Designing a minibinder against the augmin subunit wac

The target is the wac subunit of the augmin complex from Syrphini hoverflies.

Target sequence: MDTLHTFEEVSALKKLREEYERQLKMFGVELCDLPDDCMTKLNECIQLKMATKLHDLSINYLKEFYYTRKKEQIDQRLAITKIQTDINDLEKQIEAETLELDQLQMFTTLVNKRLMSEAEMENNKVSIDKKMQDMIARQKSFMIPEDINIDELIRKIELLESRKKNTKNT

The binder is a 63-residue minibinder, with two helices joined by a loop.

Starting design: SSEKLDELVEEAKEANAELQELLEEADGSDESEEKILEKFEEISEIHDKILEQIIKEIKESRQ

Backbone model:
Amino acid sequence: MDTLHTFEEVSALKKLREEYERQLKMFGVELCDLPDDCMTKLNECIQLKMATKLHDLSINYLKEFYYTRKKEQIDQRLAITKIQTDINDLEKQIEAETLELDQLQMFTTLVNKRLMSEAEMENNKVSIDKKMQDMIARQKSFMIPEDINIDELIRKIELLESRKKNTKNT
Amino acid sequence: SSEKLDELVEEAKEANAELQELLEEADGSDESEEKILEKFEEISEIHDKILEQIIKEIKESRQ
């Protein structure tokens, strides 16, 4: 018959044999008094009980593995629920910010319309003043230098258009 | 050895083989776990019967 190969298996087999010896002694039976046939069957029983005990250890391992996986599944479901709640809250915040942005765009349009109207009134004043100065200048000079920096104005416009594009992409 | 004792030992061997099959098929379900625990109890009862039979045969031989 195969022998045990580990210290733990040998120790467990010894304890099982001692348990059976103790029970037999309770009924007045010593191991040395057993017929060889009965001793052979007792040894078979001890080996079968050892095999069963090794299966019991495997079951405890499987139970711990099962409960660990079940706990992981519950934790994952809770995390998913929290993420779904956070997404819903962010969607509501985006809707509120989008509405605010739309209101600001409408307000900006109204302000720009007023500024254009004010600029038109100012241009009319400048045009009238220029006609008067042109009539005066006909007597003296034909040269008037111009100091307008058109290139810097164009660069400002291009910069503002670039910033608007970048904020829309983030 | 007696026929009764031989029968009990063979019954224990069969129950251990069935336990091994239940462990290999185990899927962690409550049904699978209950079957395994029932088999352990069956095996424990067979071992108790084997011990009781040995004691009975020794006492009978002493009379």

The site is a mostly helical stretch of the target from Y20 to Y66, with loop residues at G28, V29, L34 and P35. All structures and effects described here are computed predictions of the interface, not measurements. Edits are always in the binder, and each mutant is built on and compared with the working design, meaning the best so far. Initially that is the starting design, which has no reliably predicted placement on the target.

The first mutant, L5->I + L23->I + F40->Y, is predicted to be damaging. It branches two helix 1 leucines closer to the backbone and adds a hydroxyl in helix 2. Neither version docks convincingly, so there are no contacts to explain the decline.

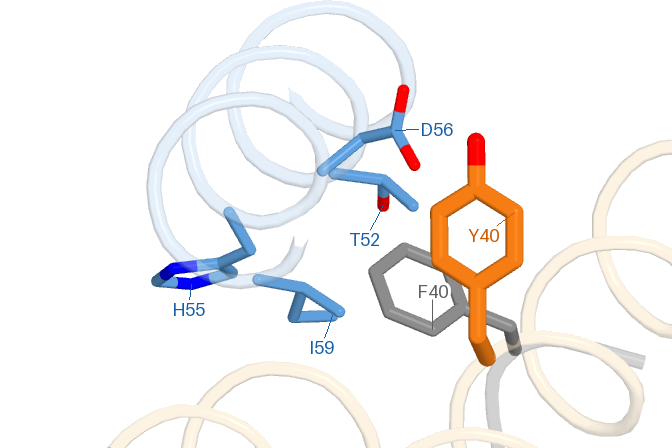
F40->Y near target T52, H55, D56 and I59, with the old side chain gray, the new one orange and target residues blue. Here and below, any dashes link polar atoms that lie close in one sampled model; the description keeps to bonds found in a majority of the models.

N16->D is also predicted to be damaging. It replaces a neutral amide in helix 1 with an acid of similar shape, but the binder's position stays uncertain and the cause is unclear.

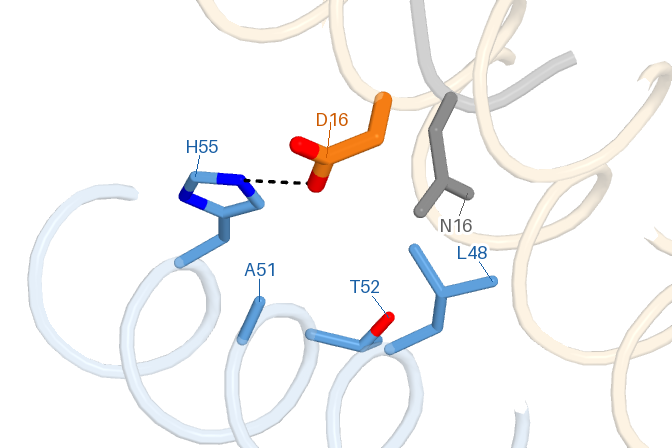
N16->D near target L48, A51, T52 and H55.

A26->F is predicted to be strongly advantageous, and it becomes the working design. The binder now takes up a defined position, with its new loop phenylalanine against target L62, K63 and Y66 and its backbone hydrogen bonded to Y66. A leucine, a lysine's carbon chain and a tyrosine offer a broad nonpolar surface that alanine is too small to cover, so the ring probably anchors this end of the binder.

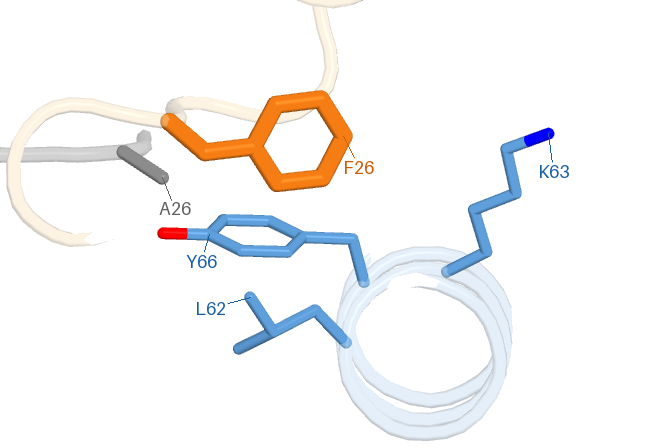
A26->F with target L62, K63 and Y66.

For S1->D + F40->M + L51->V + R62->I, the predicted effect is severely damaging, and the defined placement disappears. All four original residues touched the target: S1 at D37, F40 at T52, H55 and D56, L51 at Y20, Q23 and L24, and R62 through a salt bridge to D33 and a hydrogen bond to the G28 backbone. Putting an acid beside an acid, shrinking nonpolar side chains and removing a charge pair could each contribute.

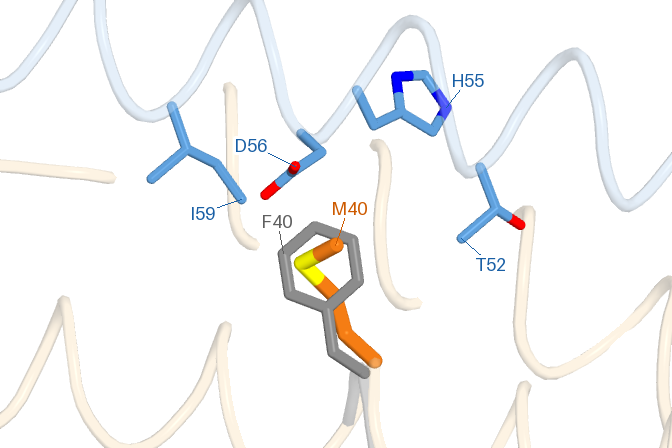
F40->M near target T52, H55, D56 and I59.

I43->L is predicted to be very damaging. Either isomer rests on target T52 from helix 2, so the local contact does not explain it. Elsewhere, binder N16 loses its hydrogen bonds to target L48 and T52, and binder H47 loses its bond to target Y20. Perhaps the altered branching shifts how both helices sit.

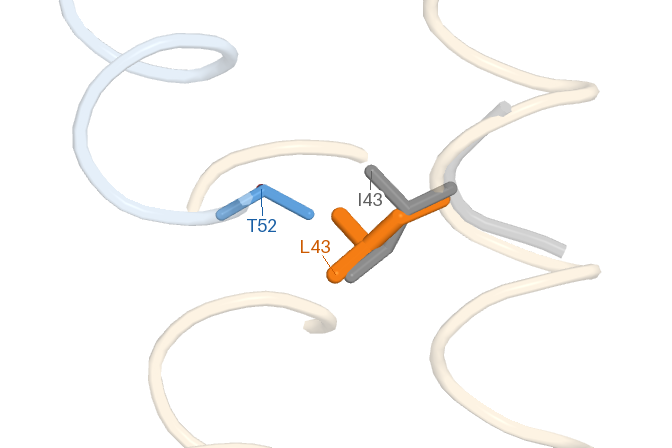
I43->L beside target T52.

The mutant N16->V + H47->S + I50->V is predicted to be heavily damaging and no longer docks reliably. N16 had hydrogen bonded to target T52 and the L48 backbone. H47 had bonded to target Y20 while lying against C45, L48 and K49, and I50 had covered target C45. Shortening both helix 2 residues may leave a gap over that cysteine, though no edit is isolated here.

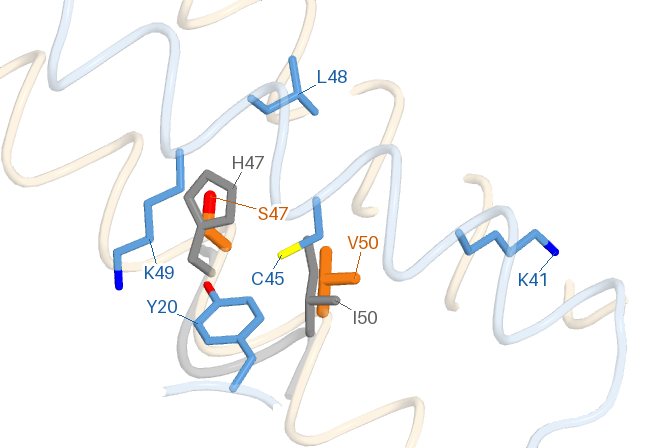
H47->S + I50->V near target Y20, K41, C45, L48 and K49.

E52->M is predicted to be tolerated, with essentially no change. The helix 2 glutamate had no lasting partner, whereas methionine reaches the ring of target F27. Although the chemistry matches, the added contact brings no clear gain, and the edit is not kept.

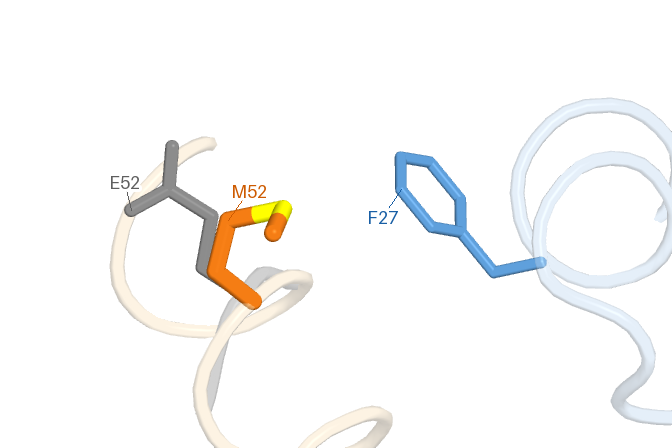
E52->M beside target F27.

Next, N16->L + L19->E + I54->V + R62->S is predicted to be severely damaging, leaving the binder without a settled position. The edits remove the hydrogen bonding groups of N16 and R62, put a charge where L19 lay against target H55, and shorten I54, which touched target L42. Both mutants that replace R62 fail to dock, but each carries other plausible causes.

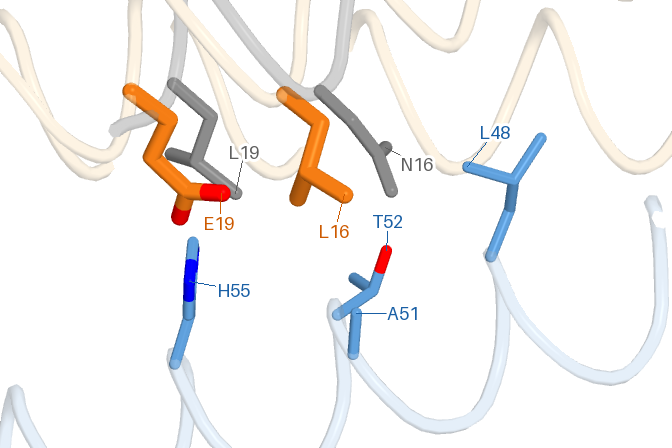
N16->L + L19->E near target L48, A51, T52 and H55.

A strongly damaging effect is predicted for S1->N + L23->M + D27->N + L51->E. N1 lets go of target D37, and N27 loses a faint contact with target Y66. M23 keeps target H55 and I59 and adds S58. E51 forms a salt bridge with target K49 and still meets Y20, but gives up Q23 and L24. A charge pair may be poor compensation for leucine's nonpolar coverage there.

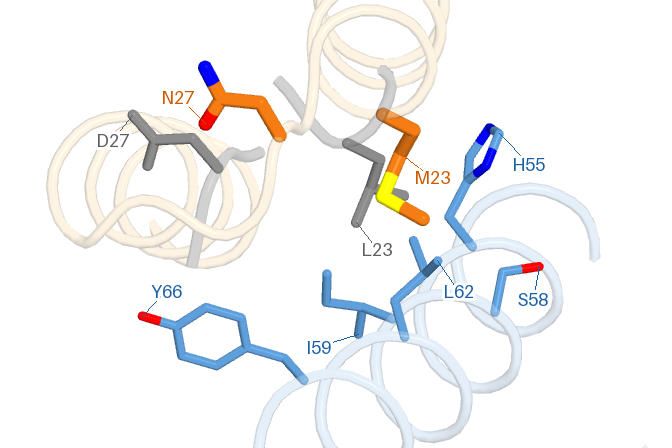
L23->M + D27->N with target H55, S58, I59, L62 and Y66.

K13->I is predicted to be damaging. From helix 1, lysine both lies along target L48 and forms a salt bridge with target E44. Isoleucine keeps only the L48 contact, which suggests that this position benefits from a long chain with a positive tip.

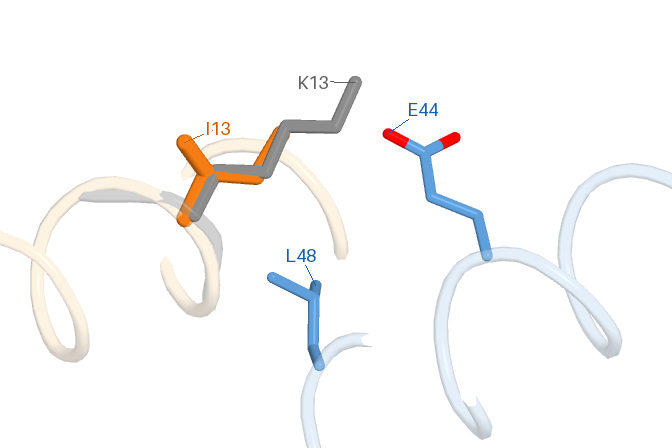
K13->I with target E44 and L48.

N16->V + Q20->S + D48->E + I55->V is predicted to be advantageous, and all four edits are carried forward. V16 stays against target L48 without the old hydrogen bonds, S20 only grazes target H55, and E48 has no steady partner, like the aspartate before it. V55 keeps target F27 but leaves L24. Since contacts are mostly lost, they do not explain the gain. The result does show that N16's hydrogen bonds are dispensable in this setting, and it points suspicion toward the helix 2 edits in the earlier N16->V mutant.

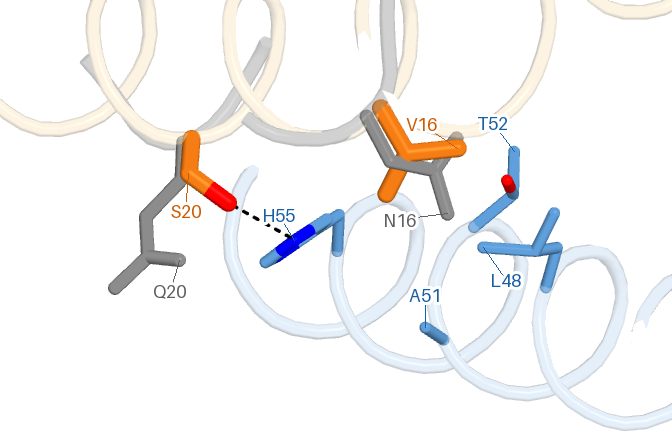
N16->V + Q20->S near target L48, A51, T52 and H55.

On its own, H47->V is predicted to be severely damaging, and reliable docking is lost. Histidine had spanned target C45 and K49 and hydrogen bonded to Y20. The short, branched valine probably cannot reach across this patch, and it cannot make that bond.

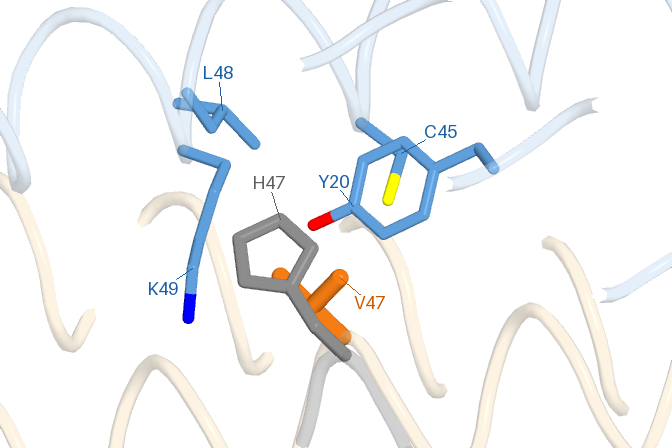
H47->V near target Y20, C45, L48 and K49.

The combination K13->R + L23->V + E52->M is predicted to be advantageous and becomes the working design. R13 preserves the salt bridge to target E44 and the contact with L48, V23 still meets target H55 and I59, and M52 adds target F27. Binder F26 now also touches target I59, possibly because the smaller valine makes room. E52->M alone made little difference earlier, so the other edits may matter more, but their shares cannot be separated.

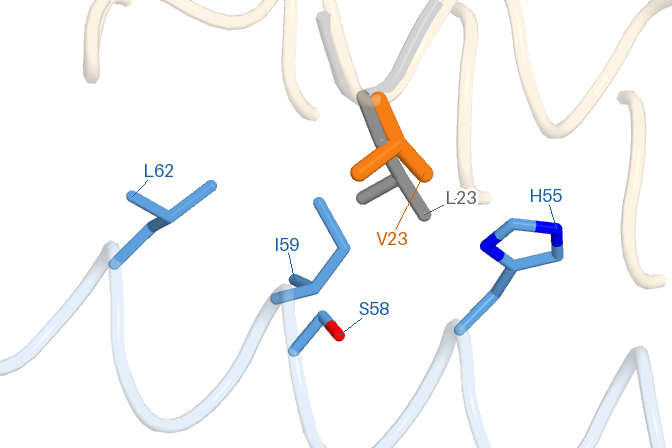
L23->V with target H55, S58, I59 and L62.

L19->A + S20->Q + F26->I + F40->Y is predicted to be very damaging. Q20 gains a hydrogen bond to target H55, and Y40 gains one to the target D56 backbone along with contact to I59. However, A19 loses target T52 and hardly reaches H55, while I26 retains only target L62, dropping I59, K63 and Y66. The new polar bonds apparently cannot offset the lost packing, and given the effect of A26->F, the missing ring is a likely contributor.

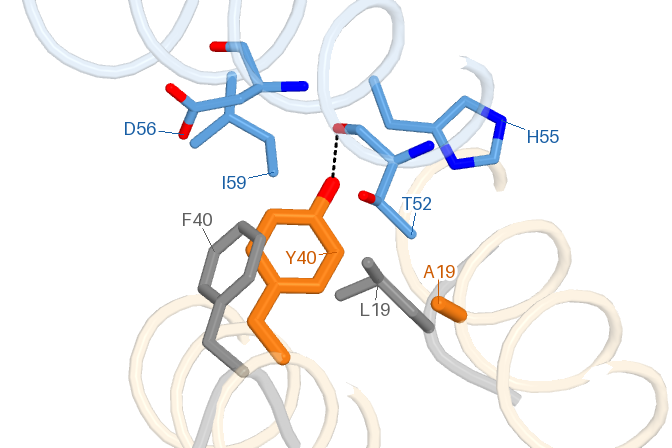
F40->Y + L19->A with target T52, H55, D56 and I59.

With L51->Y + I54->V + K59->N, the prediction is damaging. Y51 keeps target Q23 and L24, hydrogen bonds to the Q23 backbone and reaches F27, but leaves Y20. V54 retains target L24 and C38, and position 59 only brushes target F27 either way. Tyrosine may be too bulky to sit where leucine did, though the smaller valine could also loosen the fit.

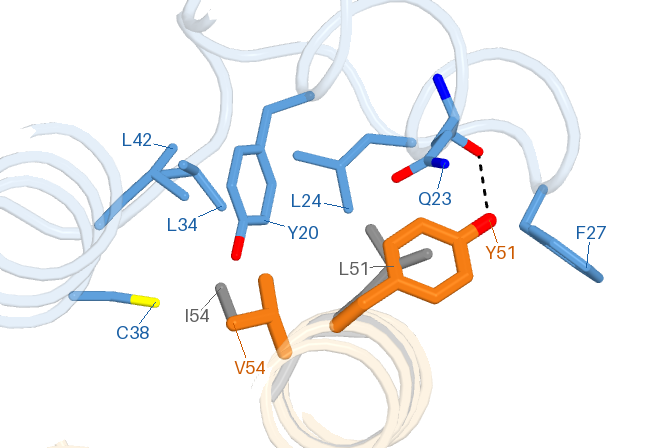
L51->Y + I54->V with target Y20, Q23, L24, F27, L34, C38 and L42.

L19->F + L51->M + I58->V is likewise predicted to be damaging. F19 and M51 keep the same target partners as the leucines they replace. V58 holds target V29 but no longer reaches L34, and binder I54 loses target C38. Thinner packing near the end of helix 2 is one possible reason.

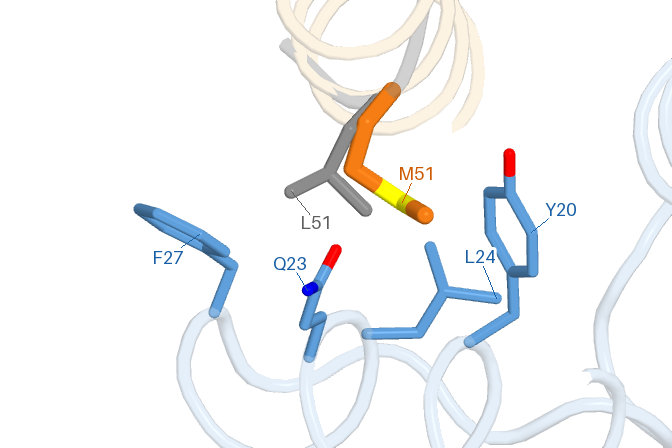
L51->M with target Y20, Q23, L24 and F27.

H47->M is predicted to be tolerated, about level with the working design, and is not adopted. Methionine gives up the hydrogen bond to target Y20 but covers C45, K49 and also L48. Set beside H47->V, this suggests that the position needs enough reach to fill the patch more than it needs the hydrogen bond.

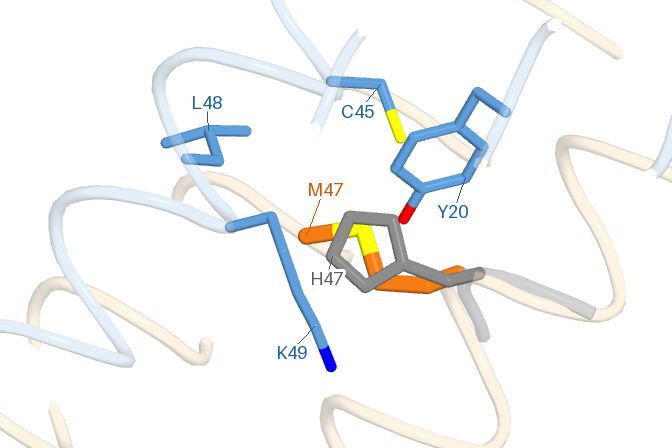
H47->M with target Y20, C45, L48 and K49.

The mutant S20->E + V23->L + F26->P + H47->M is predicted to be strongly damaging. E20 lies against target H55, L23 keeps H55 but loses I59, and M47 touches target L48 and K49 without C45. P26 has no stable contact at all, and the salt bridge from binder E33 to target K63 also goes. Since H47->M was tolerated alone, the loss of the loop's aromatic anchor is the leading suspect.

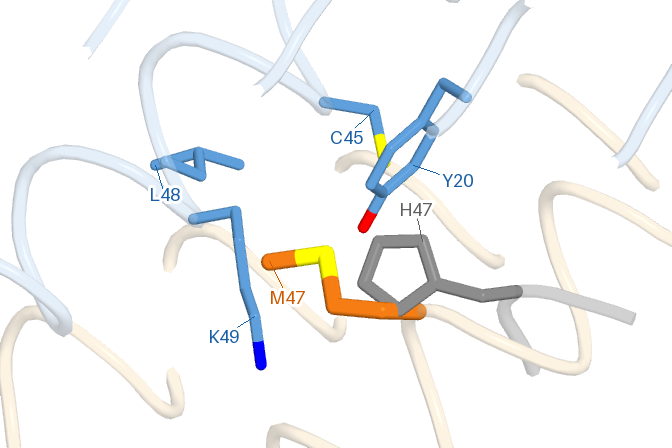
H47->M with target Y20, C45, L48 and K49.

The best design overall therefore carries K13->R + N16->V + Q20->S + L23->V + A26->F + D48->E + E52->M + I55->V. It is predicted to be far better than the start and has a confidently modelled interface.

Final design: SSEKLDELVEEAREAVAELSELVEEFDGSDESEEKILEKFEEISEIHEKILMQIVKEIKESRQ

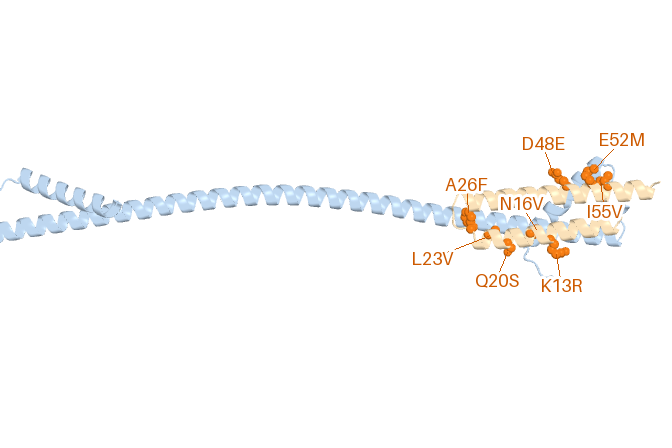
The final complex, with the target pale blue, the binder pale orange and side chains that differ from the start as orange spheres.

For this target, the predictions most clearly favor an aromatic residue at binder position 26, covering target I59, L62, K63 and Y66. They also favor isoleucine at 43 against target T52, a long side chain such as histidine or methionine at 47 over target C45 and K49, and lysine or arginine at 13 facing target E44.

With less direct evidence, they favor keeping nonpolar binder residues at 19, 23 and 40 along target T52 to I59, leucine at 51 against target Y20, Q23 and L24, and isoleucines at 50, 54 and 58, opposite target C45, C38 and L34 respectively. At the edges, binder D6, E33 and R62 pair with target K41, K63 and D33, although none was tested alone. The predictions argue against losing the ring at 26, shortening 47, neutralizing 13, substituting leucine at 43, and giving up nonpolar packing for an extra hydrogen bond or salt bridge.